Interface edits in a nanobody against a DUF6455 domain-containing protein

The nanobody covered a largely helical, highly charged surface of its target, a DUF6455 domain-containing protein from Rhodobacterales. The site centred on the helix nearest the C terminus and extended onto the following tail and nearby loops.

Target sequence: MYRHMWLTHEVARSVGVDLSAAMHDRSLDPRRYSEIVTKCRASGCDRACALHLSTLKNGQQEQVQDYCANKDLIDRLSKLKEQP

Starting nanobody: QVQLVESGGGLAKPGGSLRLSCVATGTISKINVMGWYRQAPGKDRELVAEIRARGRLIYADSVKGRFTISRDDAKNAVYLQMSDLKSEDTAVYYCNIFIFPSPYIVDDYDDYWGQGTRVTVSS

In silico complex, binder last:
Amino acid sequence: MYRHMWLTHEVARSVGVDLSAAMHDRSLDPRRYSEIVTKCRASGCDRACALHLSTLKNGQQEQVQDYCANKDLIDRLSKLKEQP
Amino acid sequence: QVQLVESGGGLAKPGGSLRLSCVATGTISKINVMGWYRQAPGKDRELVAEIRARGRLIYADSVKGRFTISRDDAKNAVYLQMSDLKSEDTAVYYCNIFIFPSPYIVDDYDDYWGQGTRVTVSS
Repeated sequence: MYRHMWLTHEVARSVGVDLSAAMHDRSLDPRRYSEIVTKCRASGCDRACALHLSTLKNGQQEQVQDYCANKDLIDRLSKLKEQP
Repeated sequence: QVQLVESGGGLAKPGGSLRLSCVATGTISKINVMGWYRQAPGKDRELVAEIRARGRLIYADSVKGRFTISRDDAKNAVYLQMSDLKSEDTAVYYCNIFIFPSPYIVDDYDDYWGQGTRVTVSS
């Protein structure tokens, strides 16, 4: 499993989003998933991302960090999939 | 179509308080997020606070404990109570409503912004 795939899922989980569940319920098109992983790989922000994730309290944050190439999409998923 | 009308900005002293108001008119989906962003001169627009359709509150770290967001769904209004104001809070504040017409499509959304209301904090 590629590091970027793992990081993408961890970033989503940090804002309360399960990417697999989102693809299952069709809120995220599977074609968008491949684009997400590709953008993460192409951006070169994986070191900053991994470091920041390691500092999170309980693995959680309110929004995705500005350096993340997938910030807008993942934050939108968080808004759509919000839990009580 | 949705239109936003902001009010409540102005001049405040450090440690003071202001209350921002924003009223949305038009057709508004149940799945919406209301919030406030701000932009200081020379900086990017940043999230200040938002309140989700089911009541979850999101605050920027810089305003936690000082600002309180609330909404009145009957009026389609969102409010920002700003307390313990600091010079760093000086910015134009923008009301935002983020609407999903469907609970199943993340890419199908509308994003509406107010014209902005200026907040100046100086001694």

All complexes were modelled, and all outcomes were computed from them rather than measured. Numbering is sequential along each chain, not by an antibody scheme, and residues belong to the binder unless marked as the target's.

Initially, Val106 of CDR3 lay against target Leu73, Arg76 and Leu77, while Asp107 formed salt bridges with target Arg32 and Arg76. Phe98, Phe100 and Tyr109 also met target Arg76, and CDR2 engaged target Glu62, Lys79 and Glu82. Each mutant was compared with the parent sequence, meaning the best design up to that point.

(1) P101R with Y104H left predicted affinity essentially unchanged. Neither Pro101 nor Arg101 held a steady contact, and His104, like the tyrosine before it, only grazed the area around target Ser27. Arg52 lost its hydrogen bond to the backbone of target Ser78 without evident cost.

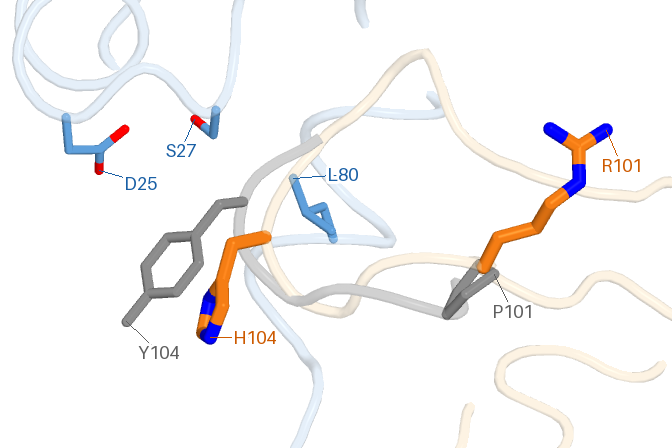
Y104H and P101R are shown with target Asp25, Ser27 and Leu80, with old side chains gray, new ones orange and target residues blue. Each close-up shows one of several predicted models, with close polar atoms joined by dashes; the discussion ignores those that don't recur across predictions.

(2) F100Y with Y104F gave a poorer predicted binder. Phe100 had rested against target Arg76, Lys79 and Leu80, where an added hydroxyl might be awkward to bury. However, the mutant could not be placed reliably, and neither edit was tested alone.

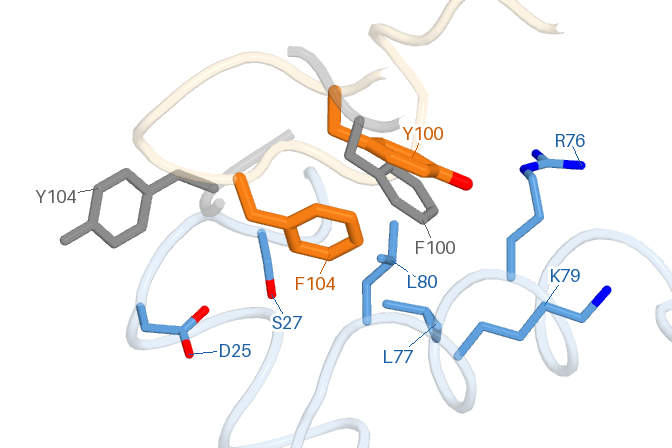
Y104F and F100Y are shown with target Ser27, Arg76, Lys79 and Leu80.

(3) F98E with P103R caused a large predicted loss. Phe98 had contacted target Arg76 and Lys79, whereas Pro103 had no stable partner. No dependable complex emerged, so loss of the ring and an extra positive charge near a basic surface both remained possible causes.

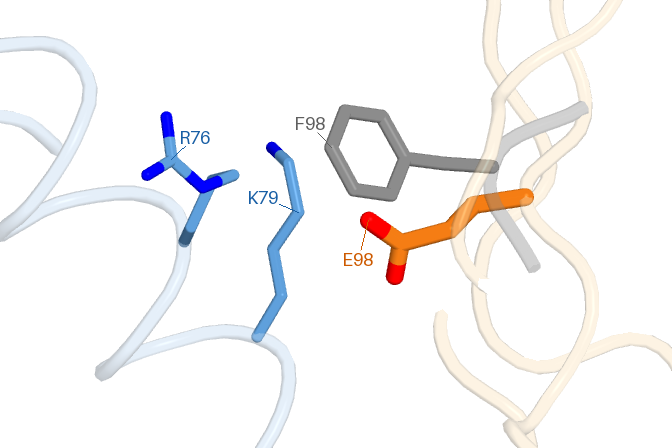
F98E is overlaid on the parent pose beside target Arg76 and Lys79.

(4) With R52A, R56V and F100W, predicted affinity decreased sharply. The edits removed Arg52, which had met target Ser78, Lys79 and Glu82, and Arg56, which had paired with target Glu62, while enlarging a ring already against the helix. The resulting binding mode was uncertain, and any of these changes could have contributed.

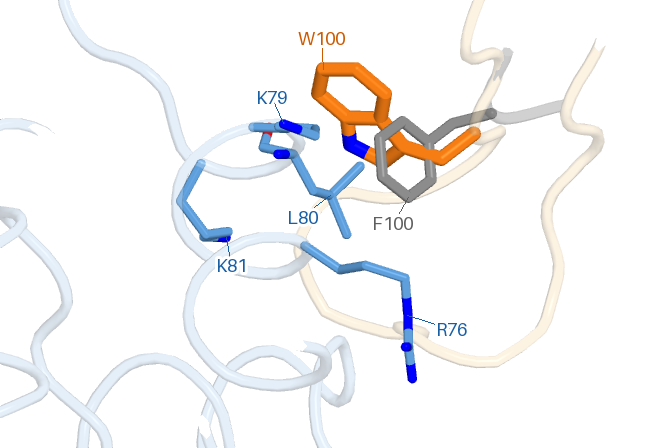
F100W is overlaid on the parent pose near target Arg76, Lys79 and Leu80.

(5) L57V, Y104R and Y109T made a much poorer predicted binder, with no trustworthy placement. Leu57 and Tyr104 had been peripheral, but Tyr109 had leaned on target Arg76. Threonine was perhaps too short to replace that ring.

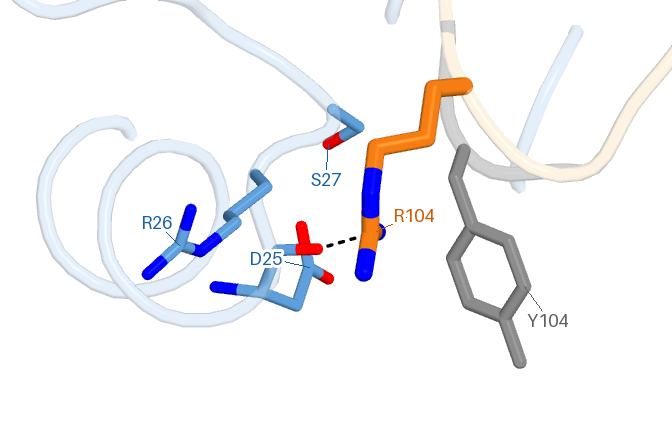
Y104R is shown near target Asp25, Arg26 and Ser27.

(6) L57A with Y104H made little difference to predicted affinity. Ala57 gave up a marginal contact with target Glu62, and His104 settled against target Leu80, while Arg54 ceased to rest on target Glu82. These small shifts may have offset one another.

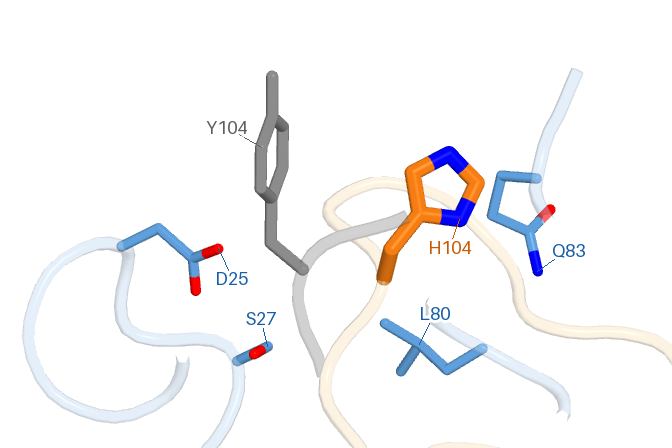
Y104H is shown with target Ser27, Leu80 and Gln83.

(7) After R54K and G55I, predicted affinity held steady. Lys54 lost the arginine's contacts with target Glu82 and Pro84, Ile55 found no partner, and Arg52 lost its hydrogen bond to target Ser78. The contacts did not explain this tolerance.

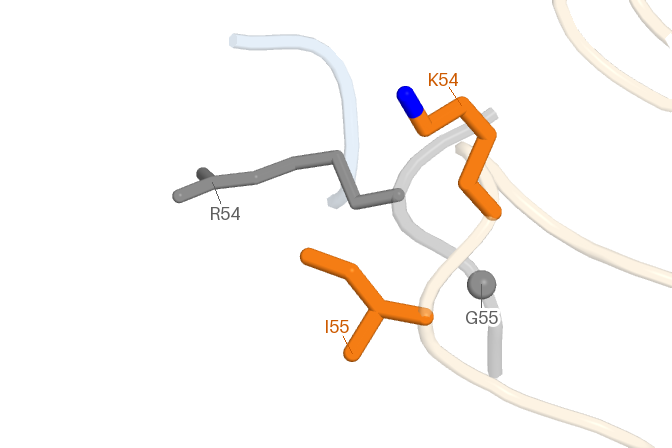
R54K and G55I are shown with the parent overlaid on the mutant's pose.

(8) S29V, N32S and Y104H produced a predicted gain, and this mutant became the parent sequence. Unlike the asparagine, Ser32 hydrogen-bonded to target Gln83, and His104 lay against target Leu80 and Gln83. Position 29 stayed out of contact. Engaging the tail may have helped, although Y104H had brought no gain in mutants 1 and 6.

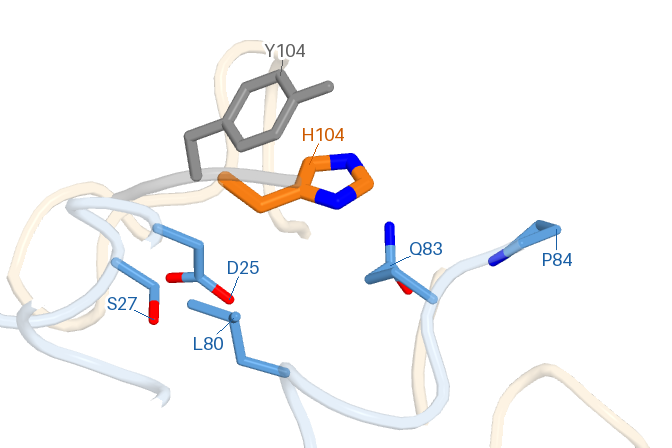
Y104H is shown with target Leu80, Gln83 and Pro84.

(9) With I28S and P101R, predicted affinity increased, and both edits were carried forward. Neither position held a steady target contact before or after, suggesting an indirect effect. Glu50 regained the starting design's salt bridge with target Lys79, and Val106 added a contact with target Ser27, while the new contacts of Ser32 and His104 disappeared.

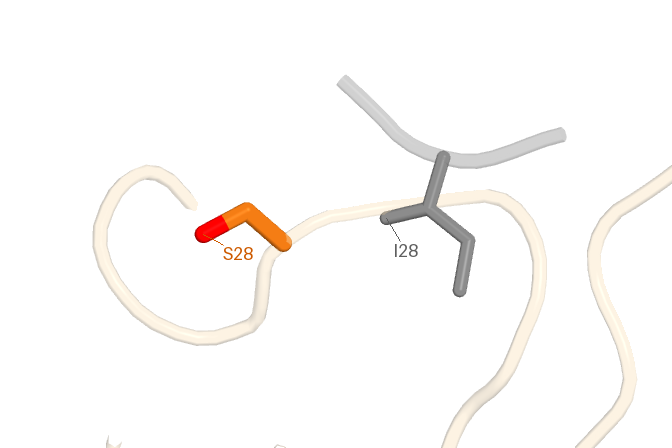
I28S is shown with the parent overlaid on the mutant's pose.

(10) F98E with H104Y resulted in a predicted loss. Glu98 formed a salt bridge with target Lys79 but no longer covered target Arg76, and Val106 lost contact with target Leu28. Position 104 remained peripheral. The new charge pair, even with a hydrogen bond from Tyr109 to target Arg76, apparently did not repay the lost nonpolar contact.

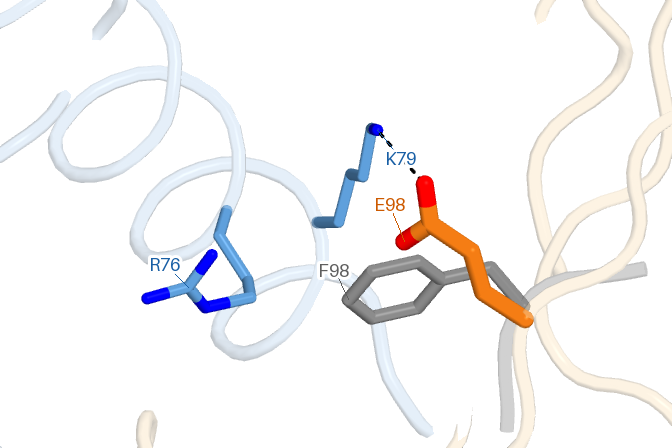
F98E is shown beside target Arg76 and Lys79.

(11) I58V with Y109R decreased predicted affinity greatly. Ile58 had lain against target Glu62, and Tyr109 against target Arg76. Bringing two arginines together could be repulsive, but without a reliable model this remained an inference. As in mutant 5, replacement of Tyr109 accompanied a large loss.

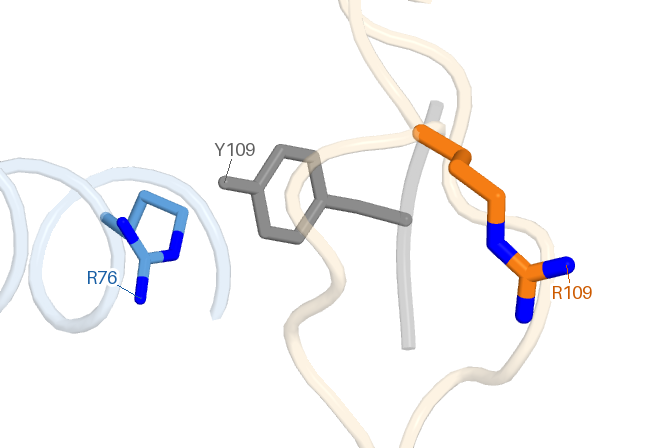
Y109R is overlaid on the parent pose beside target Arg76.

(12) F98L with H104Y yielded a better predicted binder, which became the parent sequence. Leu98 kept the contact with target Arg76 and released target Lys79, while the restored Tyr104 only skimmed the surface. Tyr109 gained a hydrogen bond to target Arg76. Mutant 10 shared that bond and differed in sequence only at position 98, so leucine was favored over glutamate there, perhaps because it preserved nonpolar contact with the arginine.

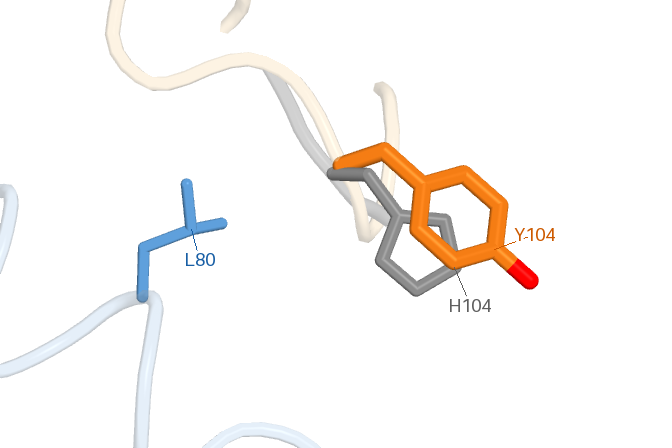
H104Y is shown near target Leu80.

(13) I31T with D107A brought a large predicted loss. Position 31 was marginal in both forms, but Ala107 could not maintain the aspartate's salt bridges with target Arg32 and Arg76. Removing the counter-charge for these arginines was the likelier cause, and a new contact between Val106 and target Leu80 did not compensate.

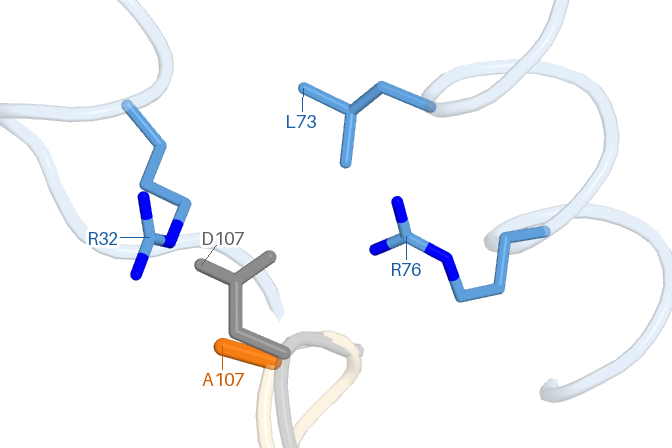
D107A is shown with target Arg32, Leu73 and Arg76.

(14) With A53N and R56Y, predicted affinity decreased steeply. In the parent sequence, Ala53 sat against target Gln83, and both Arg52 and Arg56 now formed salt bridges with target Glu82. All these interactions were lost, suggesting that the acidic side chain needed positive partners that tyrosine could not replace.

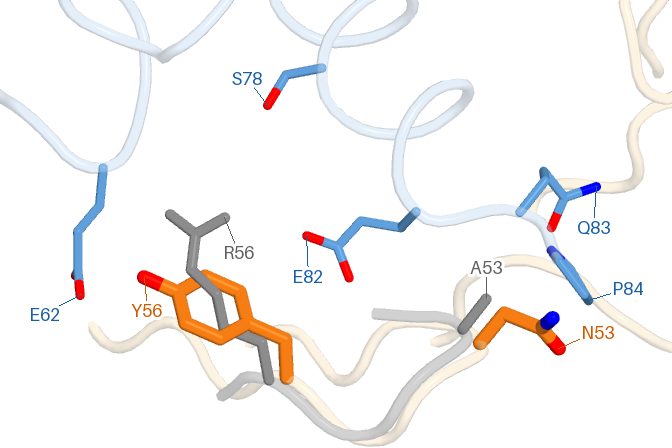
R56Y and A53N are shown with target Glu62, Glu82 and Gln83.

(15) E50D, L57V and Y59E gave no clear predicted gain or loss and were not retained. The shorter Asp50 lost the salt bridge with target Lys79, while positions 57 and 59 still only brushed target Glu62. That bridge therefore seemed dispensable in this setting, as did the hydrogen bond from Tyr109, which also disappeared.

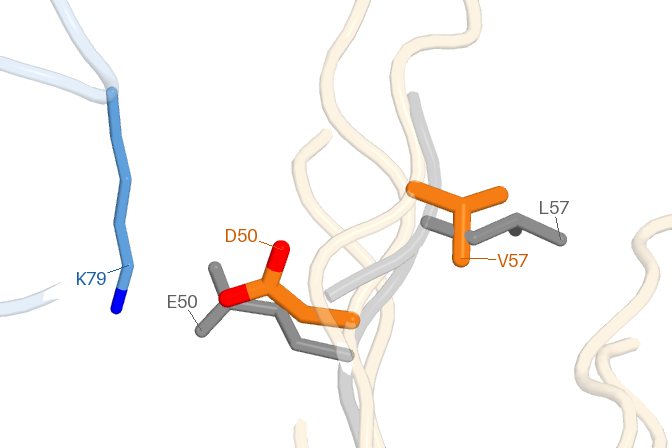
E50D and L57V are shown with target Lys79.

(16) R54G, Y59G and L98Y gave a far poorer predicted binder. Arg54 had hydrogen-bonded to the backbone of target Glu82 and Gln83 and rested on target Pro84, which glycine did not reproduce. The Glu50 salt bridge also broke. Tyr98 reached target Lys79 and the Gly59 backbone bonded to target Glu62, but these additions were evidently insufficient.

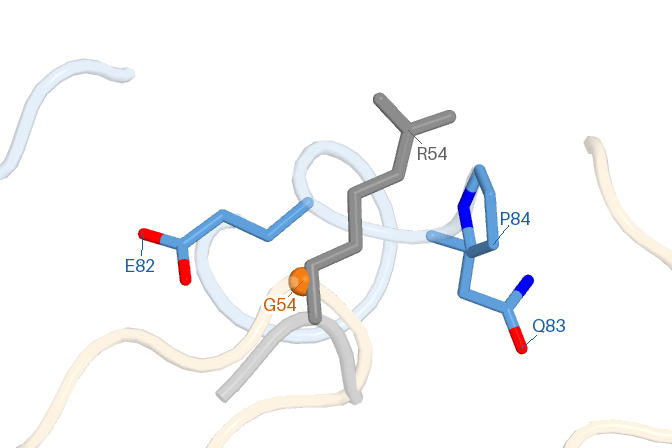
R54G is shown beside target Glu82, Gln83 and Pro84.

(17) R52P with A53K led to a large predicted loss and left the binding mode unresolved. Arg52 had bonded to target Ser78 and Glu82, with Ala53 close against target Gln83. Proline may have removed those bonds and distorted CDR2, and lysine may have crowded the tail.

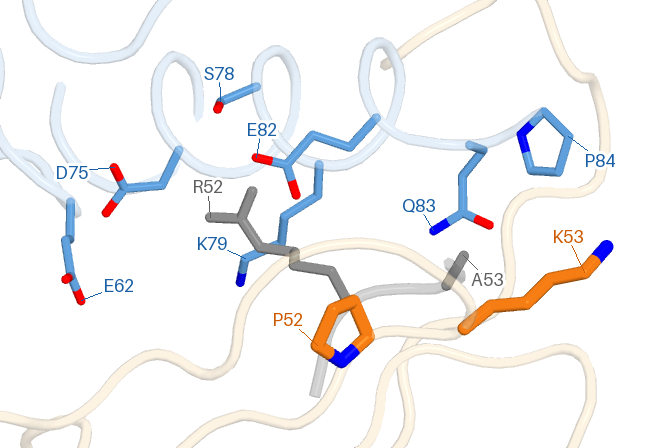
R52P and A53K are shown with target Ser78, Lys79, Glu82 and Gln83.

(18) R54G with I105P decreased predicted affinity substantially. Gly54 held only a backbone hydrogen bond with target Glu82, although Pro105 fitted more closely against target Ser27 and Leu80 than isoleucine had. Together with mutant 16, this suggested a cost for glycine at position 54. Because lysine had been tolerated without steady contacts in mutant 7, lost charge or added flexibility may have mattered more than particular bonds.

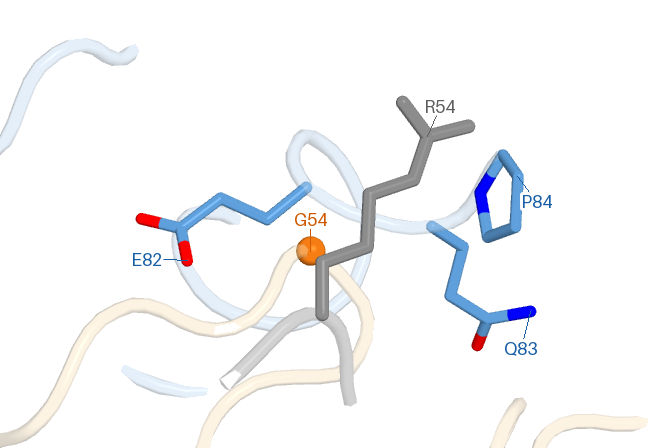
R54G is shown with target Glu82, Gln83 and Pro84.

The best design overall was mutant 12, which carried I28S, S29V, N32S, F98L and P101R. It was a far better predicted binder than the starting nanobody, and its interface was modelled with moderate confidence.

Final sequence: QVQLVESGGGLAKPGGSLRLSCVATGTSVKISVMGWYRQAPGKDRELVAEIRARGRLIYADSVKGRFTISRDDAKNAVYLQMSDLKSEDTAVYYCNILIFRSPYIVDDYDDYWGQGTRVTVSS

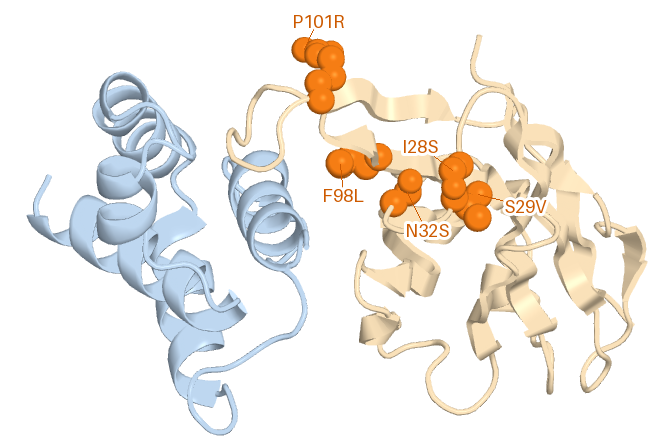
The final complex is shown with the target pale blue, the binder pale orange and side chains that differ from the start as orange spheres.

The predictions favored a CDR3 that combined charge pairing with nonpolar contact around target Arg76. This meant an acidic residue at 107, aromatic rings such as Phe100 and Tyr109, a hydrophobic residue such as leucine at 98, and Val106 against the target's leucines. In CDR2, they favored arginines at 52 and 56 facing target Glu82, a small residue at 53 and a long basic residue at 54. Positions 50, 57 and 104 tolerated some variation. Changes to avoid, judged mostly from combined edits, were removing Asp107, Tyr109 or the positive charges of CDR2, placing proline at 52 or glycine at 54, and trading the nonpolar contact at 98 for a salt bridge.